# Mutating a minibinder against a bacterial acyltransferase

The target is a bacterial acyltransferase.

Target sequence: MFGDKVRIYPGMRTETQNGGKIIIGDNVSIGQNFHAVAVQNKLKIGSNVTISGNVFISNCDHTFNEENLLALEQPLIVKDTCIEDYCFIGYGAVILAGTHLGKHCVVGANSVVRGDFPDNTLLAGSPAKVLKKFETENKKWVKVQEV

Starting binder: NSIELDMNPNEDGQLLIQVLVDGVPAKIDGQDEPKKLTEEDQTYTGTDADGNDVTVFITVDDDAKVTIKVEVDGNTHELEFKASKKYLSKRQQN

Backbone model:
């Protein structure tokens, strides 16, 4: 079979509510203090993914529409989050509900990520924006046109 | 219920797991100490802080795929990953 399996560094914490499931593929490295939250649905992390330390991933948000209620007492909104194969998640990144990272994406350190990013995308910042795309024929990361 | 699973390798590289229900460690076999993952299937029972039954099922298949299910009052937590055998405590005897 294959060689390496999931590697887990200290402090890993997974949390589920309402039947949530967390599925992690093969050959994944999970850095220190990883925290993942899955509510209701599956949160899937693909194979050959590297997760650096202090990363948070979630598929849910609290709502805040009732000004006289604690946020903890207000409904959750579930938006599926998925990390596809070969992604690299930088130290301290936050992957918010509804995020889909395609294959071979790179997330810069301390980024706050929400949204859909195609395969072969490098993104960073808070909020994260696409900075580079990988050109498969040339095997190079190329800066995107600035806006 | 919110069900949490904390996982930490010890000095020997074996994975220790602890189950928390609503932020409080569940008492498994009357104790709240972490349990080692082994290369065999494991079942544990205990209670949460409110007295609800907690059941932990750990299955390990021939390919070292580990599935950890925690059931509390009809709710479940499930984590699935494929472990290297060196992270699992040996049960074969000595």
């Amino acid at each position: 079979m294959f060689g390496d399996k999931v590697r887990i560094y200290p402090g890993m914490r997974t949390e589920t509510q309402n039947g949530g499931k967390i599925i992690i593929g093969d050959n994944v490295s999970i850095g220190q203090n990883f925290h993942a939250v899955a509510v209701q649905n599956k949160l899937k992390i693909g194979s050959n993914v590297t997760i650096s330390g202090n990363v948070f991933i979630s598929n849910c948000d609290h709502t805040f529409n009732e000004e006289n209620l604690l946020a903890l007492e207000q409904p959750l909104i579930v938006k599926d989050t998925c990390i596809e194969d070969y992604c690299f998640i930088g130290y301290g990144a936050v992957i918010l509900a509804g995020t889909h990272l395609g294959k071979h994406c790179v997330v810069g350190a301390n980024s706050v990520v929400r949204g859909d990013f195609p395969d072969n995308t490098l993104l960073a910042g808070s909020p994260a924006k696409v900075l580079k795309k990988f050109e498969t024929e040339n095997k190079k990361w190329v800066k995107v046109q600035e806006v | 219920n919110s069900i949490e699973l904390d996982m930490n390798p010890n000095e020997d590289g074996q994975l220790l797991i602890q189950v928390l229900v609503d932020g409080v460690p569940a008492k498994i076999d009357g104790q709240d100490e972490p349990k080692k993952l082994t290369e065999e299937d494991q079942t544990y029972t205990g209670t949460d802080a409110d007295g609800n039954d907690v059941t932990v099922f750990i299955t390990v298949d021939d390919d070292a795929k580990v599935t950890i299910k925690v059931e509390v009052d009809g709710n479940t937590h499930e984590l699935e990953f494929k472990a290297s055998k060196k992270y699992l405590s040996k049960r074969q005897q000595n």

All structures and binding effects described here come from computation, and none is an experimental measurement.

## Step 1: Glu4Pro/Leu5Ser

With Glu4Pro/Leu5Ser, predicted affinity falls sharply. In the starting design, which remains the template, the binder's first strand runs alongside a target strand: Glu4 lies against target Glu15, and the backbone of Leu5 hydrogen-bonds to target Thr14. The mutant cannot be placed on the target reliably. Proline lacks a backbone NH and serine gives up a hydrophobic side chain, so either could unsettle the strand.

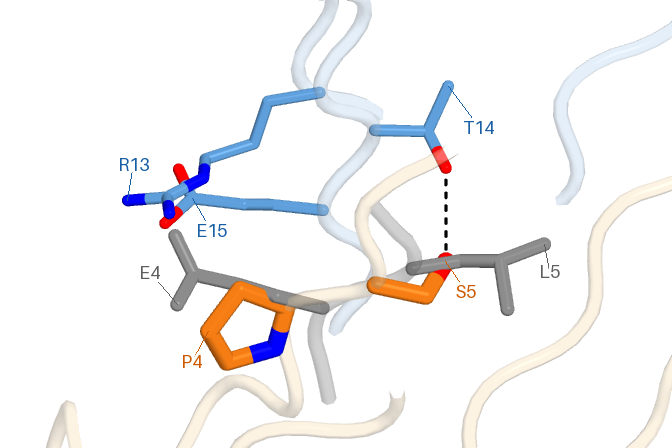
Glu4Pro/Leu5Ser near target Arg13, Thr14 and Glu15, with old side chains in gray, new ones in orange and target residues in blue. These views use one predicted model apiece and draw its polar contacts as dashes; the text goes by what most predictions agree on, which may be fewer bonds.

## Step 2: Asn1Gln/Ser2Arg

Asn1Gln/Ser2Arg raises predicted affinity and becomes the template. Binder residue 1 only grazes target Thr16 and Gln17, before and after. At position 2, serine's hydrogen bond to target Glu15 gives way to a salt bridge, and the arginine rests against both Glu15 and Gln17. Charge complementarity is the likely benefit, although the two mutations are not tested separately.

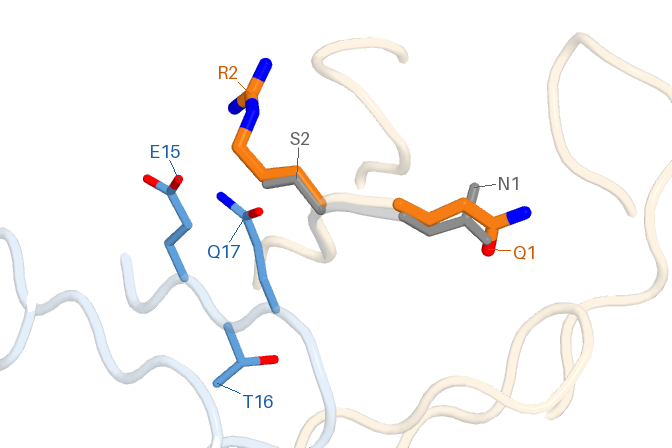
Asn1Gln/Ser2Arg with target Glu15, Thr16 and Gln17.

## Step 3: Leu5His

Predicted affinity falls with Leu5His, so leucine stays. The histidine keeps the backbone bond to target Thr14 and adds another hydrogen bond to it. Meanwhile His77, on the binder's sixth strand, loses its own bond and packing with Thr14. A polar ring may fit poorly where the two binder strands meet the target.

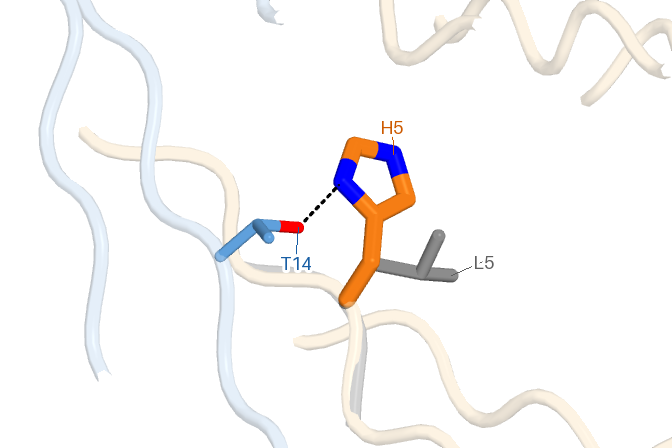
Leu5His beside target Thr14.

## Step 4: Ile3His/Leu15Ile

Ile3His/Leu15Ile brings a steep fall in predicted affinity and is discarded. Binder position 3 retains its backbone bond to target Thr16. On the second strand, however, Ile15 scarcely reaches target Ile8, which leucine packs against, and binder Tyr87 loses a hydrogen bond to the Ile8 backbone. A looser fit there, or the loss of strand-favoring isoleucine at position 3, could be responsible.

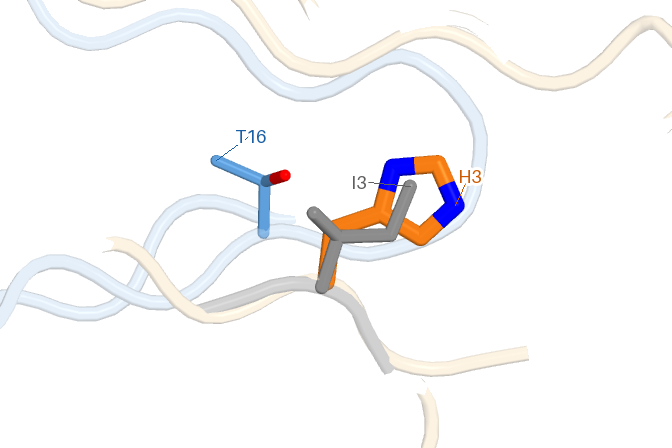
Ile3His beside target Thr16.

## Step 5: Arg2Glu/Met7Phe

For Arg2Glu/Met7Phe, predicted affinity falls a long way, and the template stands. Binder Phe7 packs against target Met12 as methionine does, and adds a backbone bond to target Gly11. Binder Glu2 hydrogen-bonds to target Gln17, but replaces the salt bridge to Glu15 with a close pair of negative charges. That repulsion is the more evident suspect, though the phenylalanine may contribute.

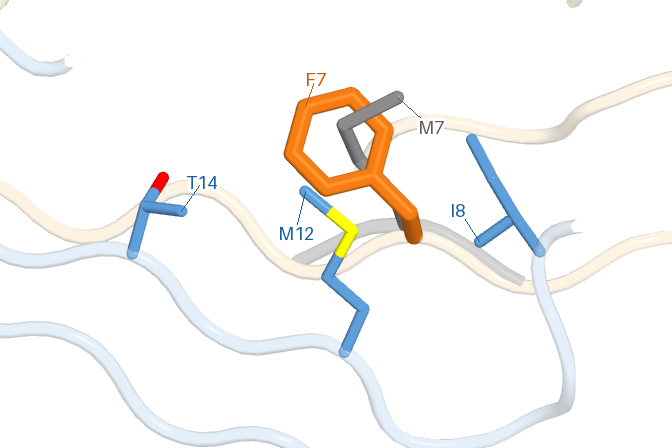
Met7Phe with target Ile8, Met12 and Thr14.

## Step 6: Glu4Pro/Leu79Phe

Glu4Pro/Leu79Phe lowers predicted affinity and is not kept. Proline still touches target Arg13 and Glu15, but lacks the salt bridge that the template's Glu4 makes with Arg13. On the sixth strand, Phe79 keeps leucine's contacts with target Thr14, Ile22 and Ile24 and also reaches Met12, while binder His77 loses its bond to Thr14. The ring may crowd this patch, or proline may distort its strand.

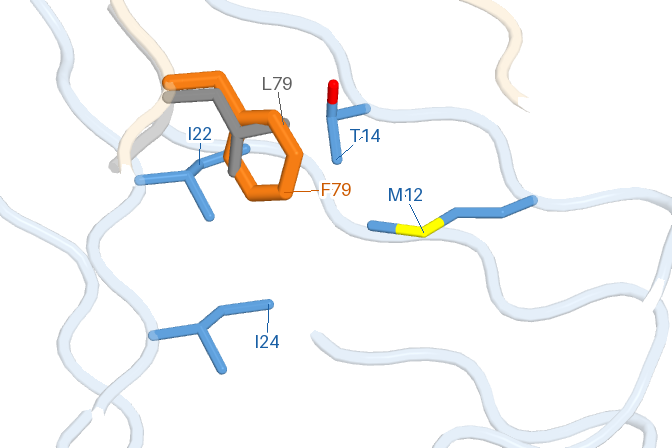
Leu79Phe among target Met12, Thr14, Ile22 and Ile24.

## Step 7: Leu5Trp

Under Leu5Trp, predicted affinity falls, and leucine is retained. Tryptophan preserves the backbone bond to target Thr14, packs against Glu15 and Thr16, and hydrogen-bonds to Thr16. Yet binder His77 again parts from Thr14, and binder Pro9 from target Pro10. Both rings tried at position 5 add contacts while disturbing others, which suggests that leucine suits the available space better.

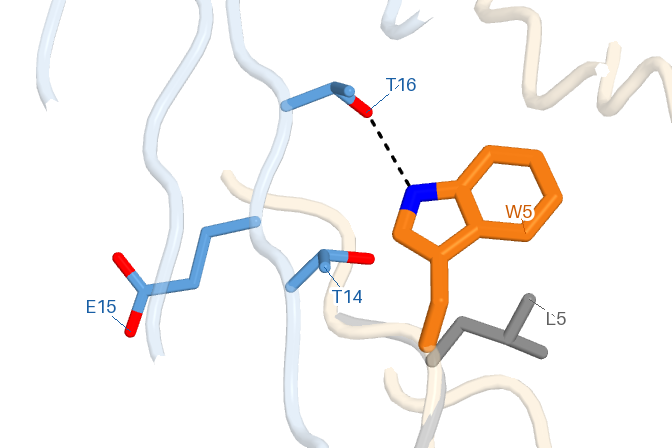
Leu5Trp with target Thr14, Glu15 and Thr16.

## Step 8: Ser89Asp

Predicted affinity rises with Ser89Asp, giving a new template. The position lies in the binder's helix, and neither side chain makes a lasting contact with the target. The contacts therefore do not explain the gain.

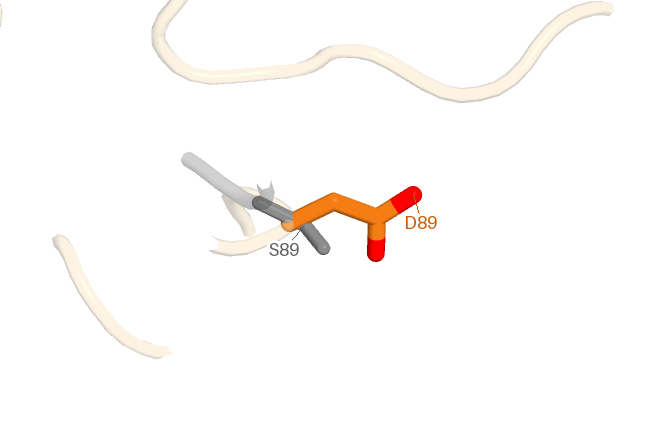
Ser89Asp, with no target residue close enough to be drawn.

## Step 9: Glu4Gly

Glu4Gly leaves predicted affinity essentially unchanged, and the template keeps Glu4. The glutamate forms a salt bridge with target Arg13 but also sits close to the negative Glu15 next to it on the target surface. Glycine loses both interactions and only brushes target Thr14 and Glu15. The attraction and repulsion may roughly cancel.

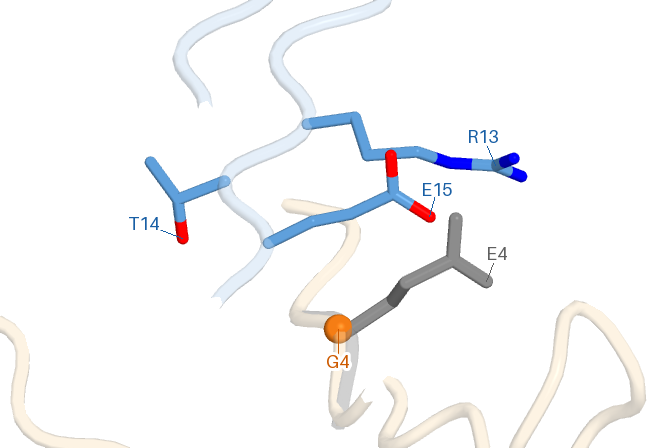
Glu4Gly opposite target Arg13, Thr14 and Glu15.

## Step 10: Gln1Asp/Phe81Ala

A large fall in predicted affinity follows Gln1Asp/Phe81Ala, and neither mutation is adopted. Binder residue 1 stays peripheral. Phe81, on the sixth strand, packs against target Ile8 and Ile24, whereas alanine hardly reaches Ile24. The binder shifts, and its Arg2, Glu4 and Leu15 lose packing on target Gln17, Arg13 and Ile8, respectively. Removing a hydrophobic anchor is the likeliest cause, though the new charge at position 1 could also matter.

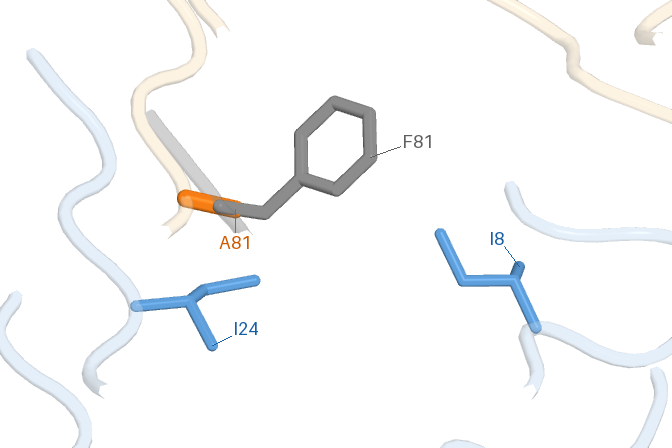
Phe81Ala with target Ile8 and Ile24.

## Step 11: Asp6Tyr/Pro9Ala

Asp6Tyr/Pro9Ala makes predicted affinity fall, so the template is unchanged. Binder Tyr6 packs against and hydrogen-bonds to target Arg13, but cannot form aspartate's salt bridge. Binder Ala9 touches target Ile8 in place of proline's contacts with Tyr9 and Pro10. Binder Arg2 also ends up near the like-charged Arg13. Either the lost charge pairing or the altered end of the strand could account for the result.

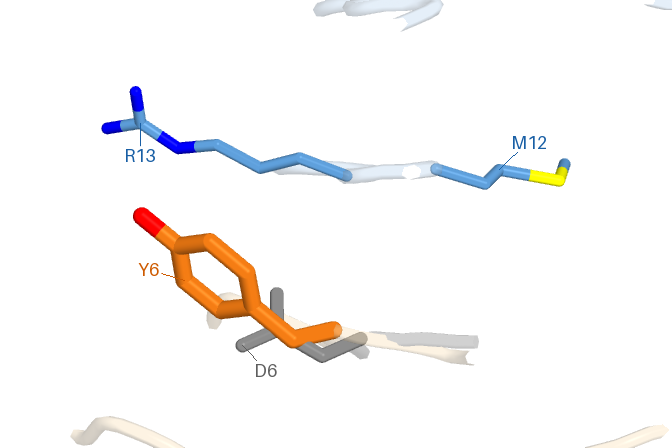
Asp6Tyr near target Met12 and Arg13.

## Step 12: Glu4Gln/Leu20Gln

With Glu4Gln/Leu20Gln, predicted affinity rises, and both mutations enter the template. Binder Gln4 keeps the packing against target Arg13 and Glu15 while shedding both the salt bridge and the repulsion. Binder position 20, on the second strand, has only slight contact with Arg13 in either form.

The interface also changes farther away. Binder Gly13 gains a backbone bond to target Gly3, and binder Leu15 and Leu37 pack against target Phe2. In exchange, binder Lys82 loses its salt bridge to target Asp26, and binder Arg2 and Phe81 lose packing on target Glu15 and Ile8. A neutral side chain plausibly suits the mixed charges facing position 4, but the credit belongs to the pair of mutations.

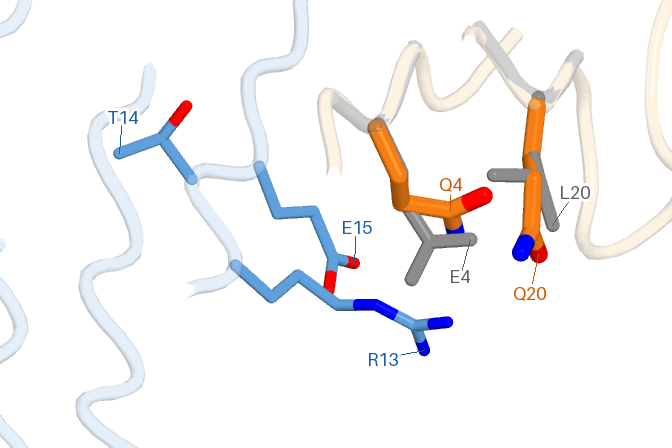
Glu4Gln/Leu20Gln with target Arg13, Thr14 and Glu15.

## Step 13: His77Leu

Predicted affinity holds about level with His77Leu, and the template keeps histidine. Leucine gives up the hydrogen bonds to target Thr14 and Thr16 but still packs against Glu15 and Thr16. Binder Asn75 gains bonds to the backbone of target Gln17 and Gly19, while binder Gly13 and Glu39 lose contacts with the target's N-terminal helix. These changes may offset one another. The result also cautions against blaming earlier falls solely on His77's lost bond to Thr14.

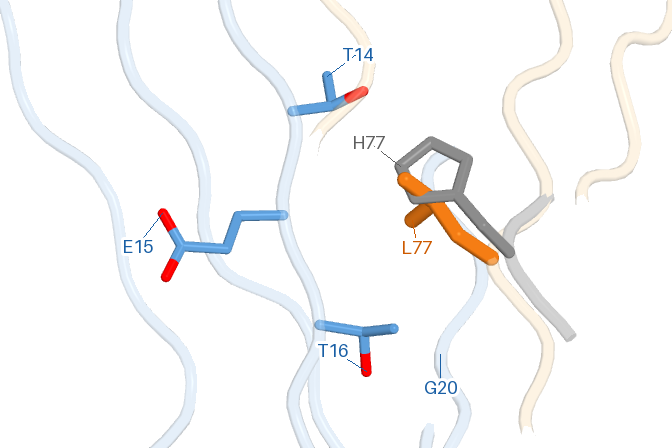
His77Leu with target Thr14, Glu15, Thr16 and Gly20.

## Step 14: Glu39Phe/Lys85Trp

Glu39Phe/Lys85Trp is set aside because predicted affinity falls. Glu39, in a binder loop, packs against target Phe2 and forms a salt bridge with Lys5, whereas phenylalanine makes no steady contact. In the binder's helix, Lys85 lies against target Lys5, but tryptophan just skims Asp4. The contacts of binder Gly13, Leu15 and Leu37 with target Gly3 and Phe2 disappear too. Together, the aromatic residues seem to loosen the hold on the target's N-terminal helix.

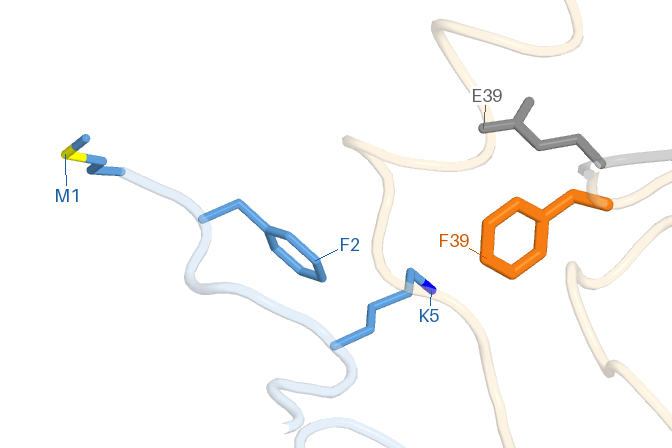
Glu39Phe near target Met1, Phe2 and Lys5.

## Step 15: Gln1Asn/Gln4Asp

Gln1Asn/Gln4Asp causes predicted affinity to fall markedly and is not carried forward. Binder residue 1 remains at the margin. Binder Asp4 restores the salt bridge to target Arg13, along with the repulsion from Glu15, and the contacts of binder Gly13, Leu15 and Leu37 with the target's N-terminal helix are lost. Since glutamate and glycine fare alike here, charge alone probably does not explain so large a fall. Aspartate's shorter reach, its poor fit to strands or the change at position 1 may contribute.

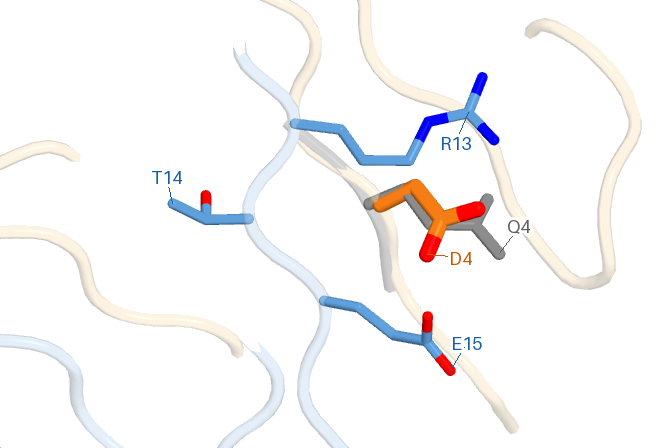
Gln4Asp opposite target Arg13, Thr14 and Glu15.

## The resulting design

The best design is the template from step 12, carrying Asn1Gln/Ser2Arg/Glu4Gln/Leu20Gln/Ser89Asp. Its predicted affinity is far above that of the starting binder, and its interface is modelled with confidence.

Final binder: QRIQLDMNPNEDGQLLIQVQVDGVPAKIDGQDEPKKLTEEDQTYTGTDADGNDVTVFITVDDDAKVTIKVEVDGNTHELEFKASKKYLDKRQQN

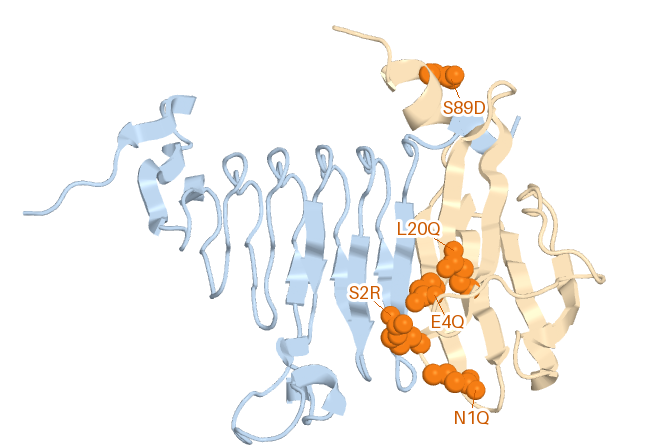
The whole final complex, with the target in pale blue, the binder in pale orange and side chains that differ from the start as orange spheres.

## What this target wants from a binder

The predictions favor two binder strands that pair with the target through backbone hydrogen bonds: positions 3, 5 and 7 with target Thr16, Thr14 and Met12, and positions 78 and 80 with target Ile22 and Ile24. Along the first strand, they favor arginine at 2 for target Glu15, aspartate at 6 for target Arg13, and neutral glutamine at 4, which faces both charges. Leucine is preferred at 5, while 77 accepts histidine or leucine.

The favored hydrophobic contacts come from binder Leu79 against target Ile22 and Ile24, Phe81 against target Val6, and Leu15 against target Ile8 and Phe2. Binder Leu37 and Glu39 help hold the target's N-terminal helix, the latter by pairing with Lys5.

The predictions argue against histidine or tryptophan at binder position 5. Less firmly, because these mutations come in pairs, they disfavor a negative charge at 2, proline or aspartate at 4, a small residue at 81, and aromatic residues at 39 and 85.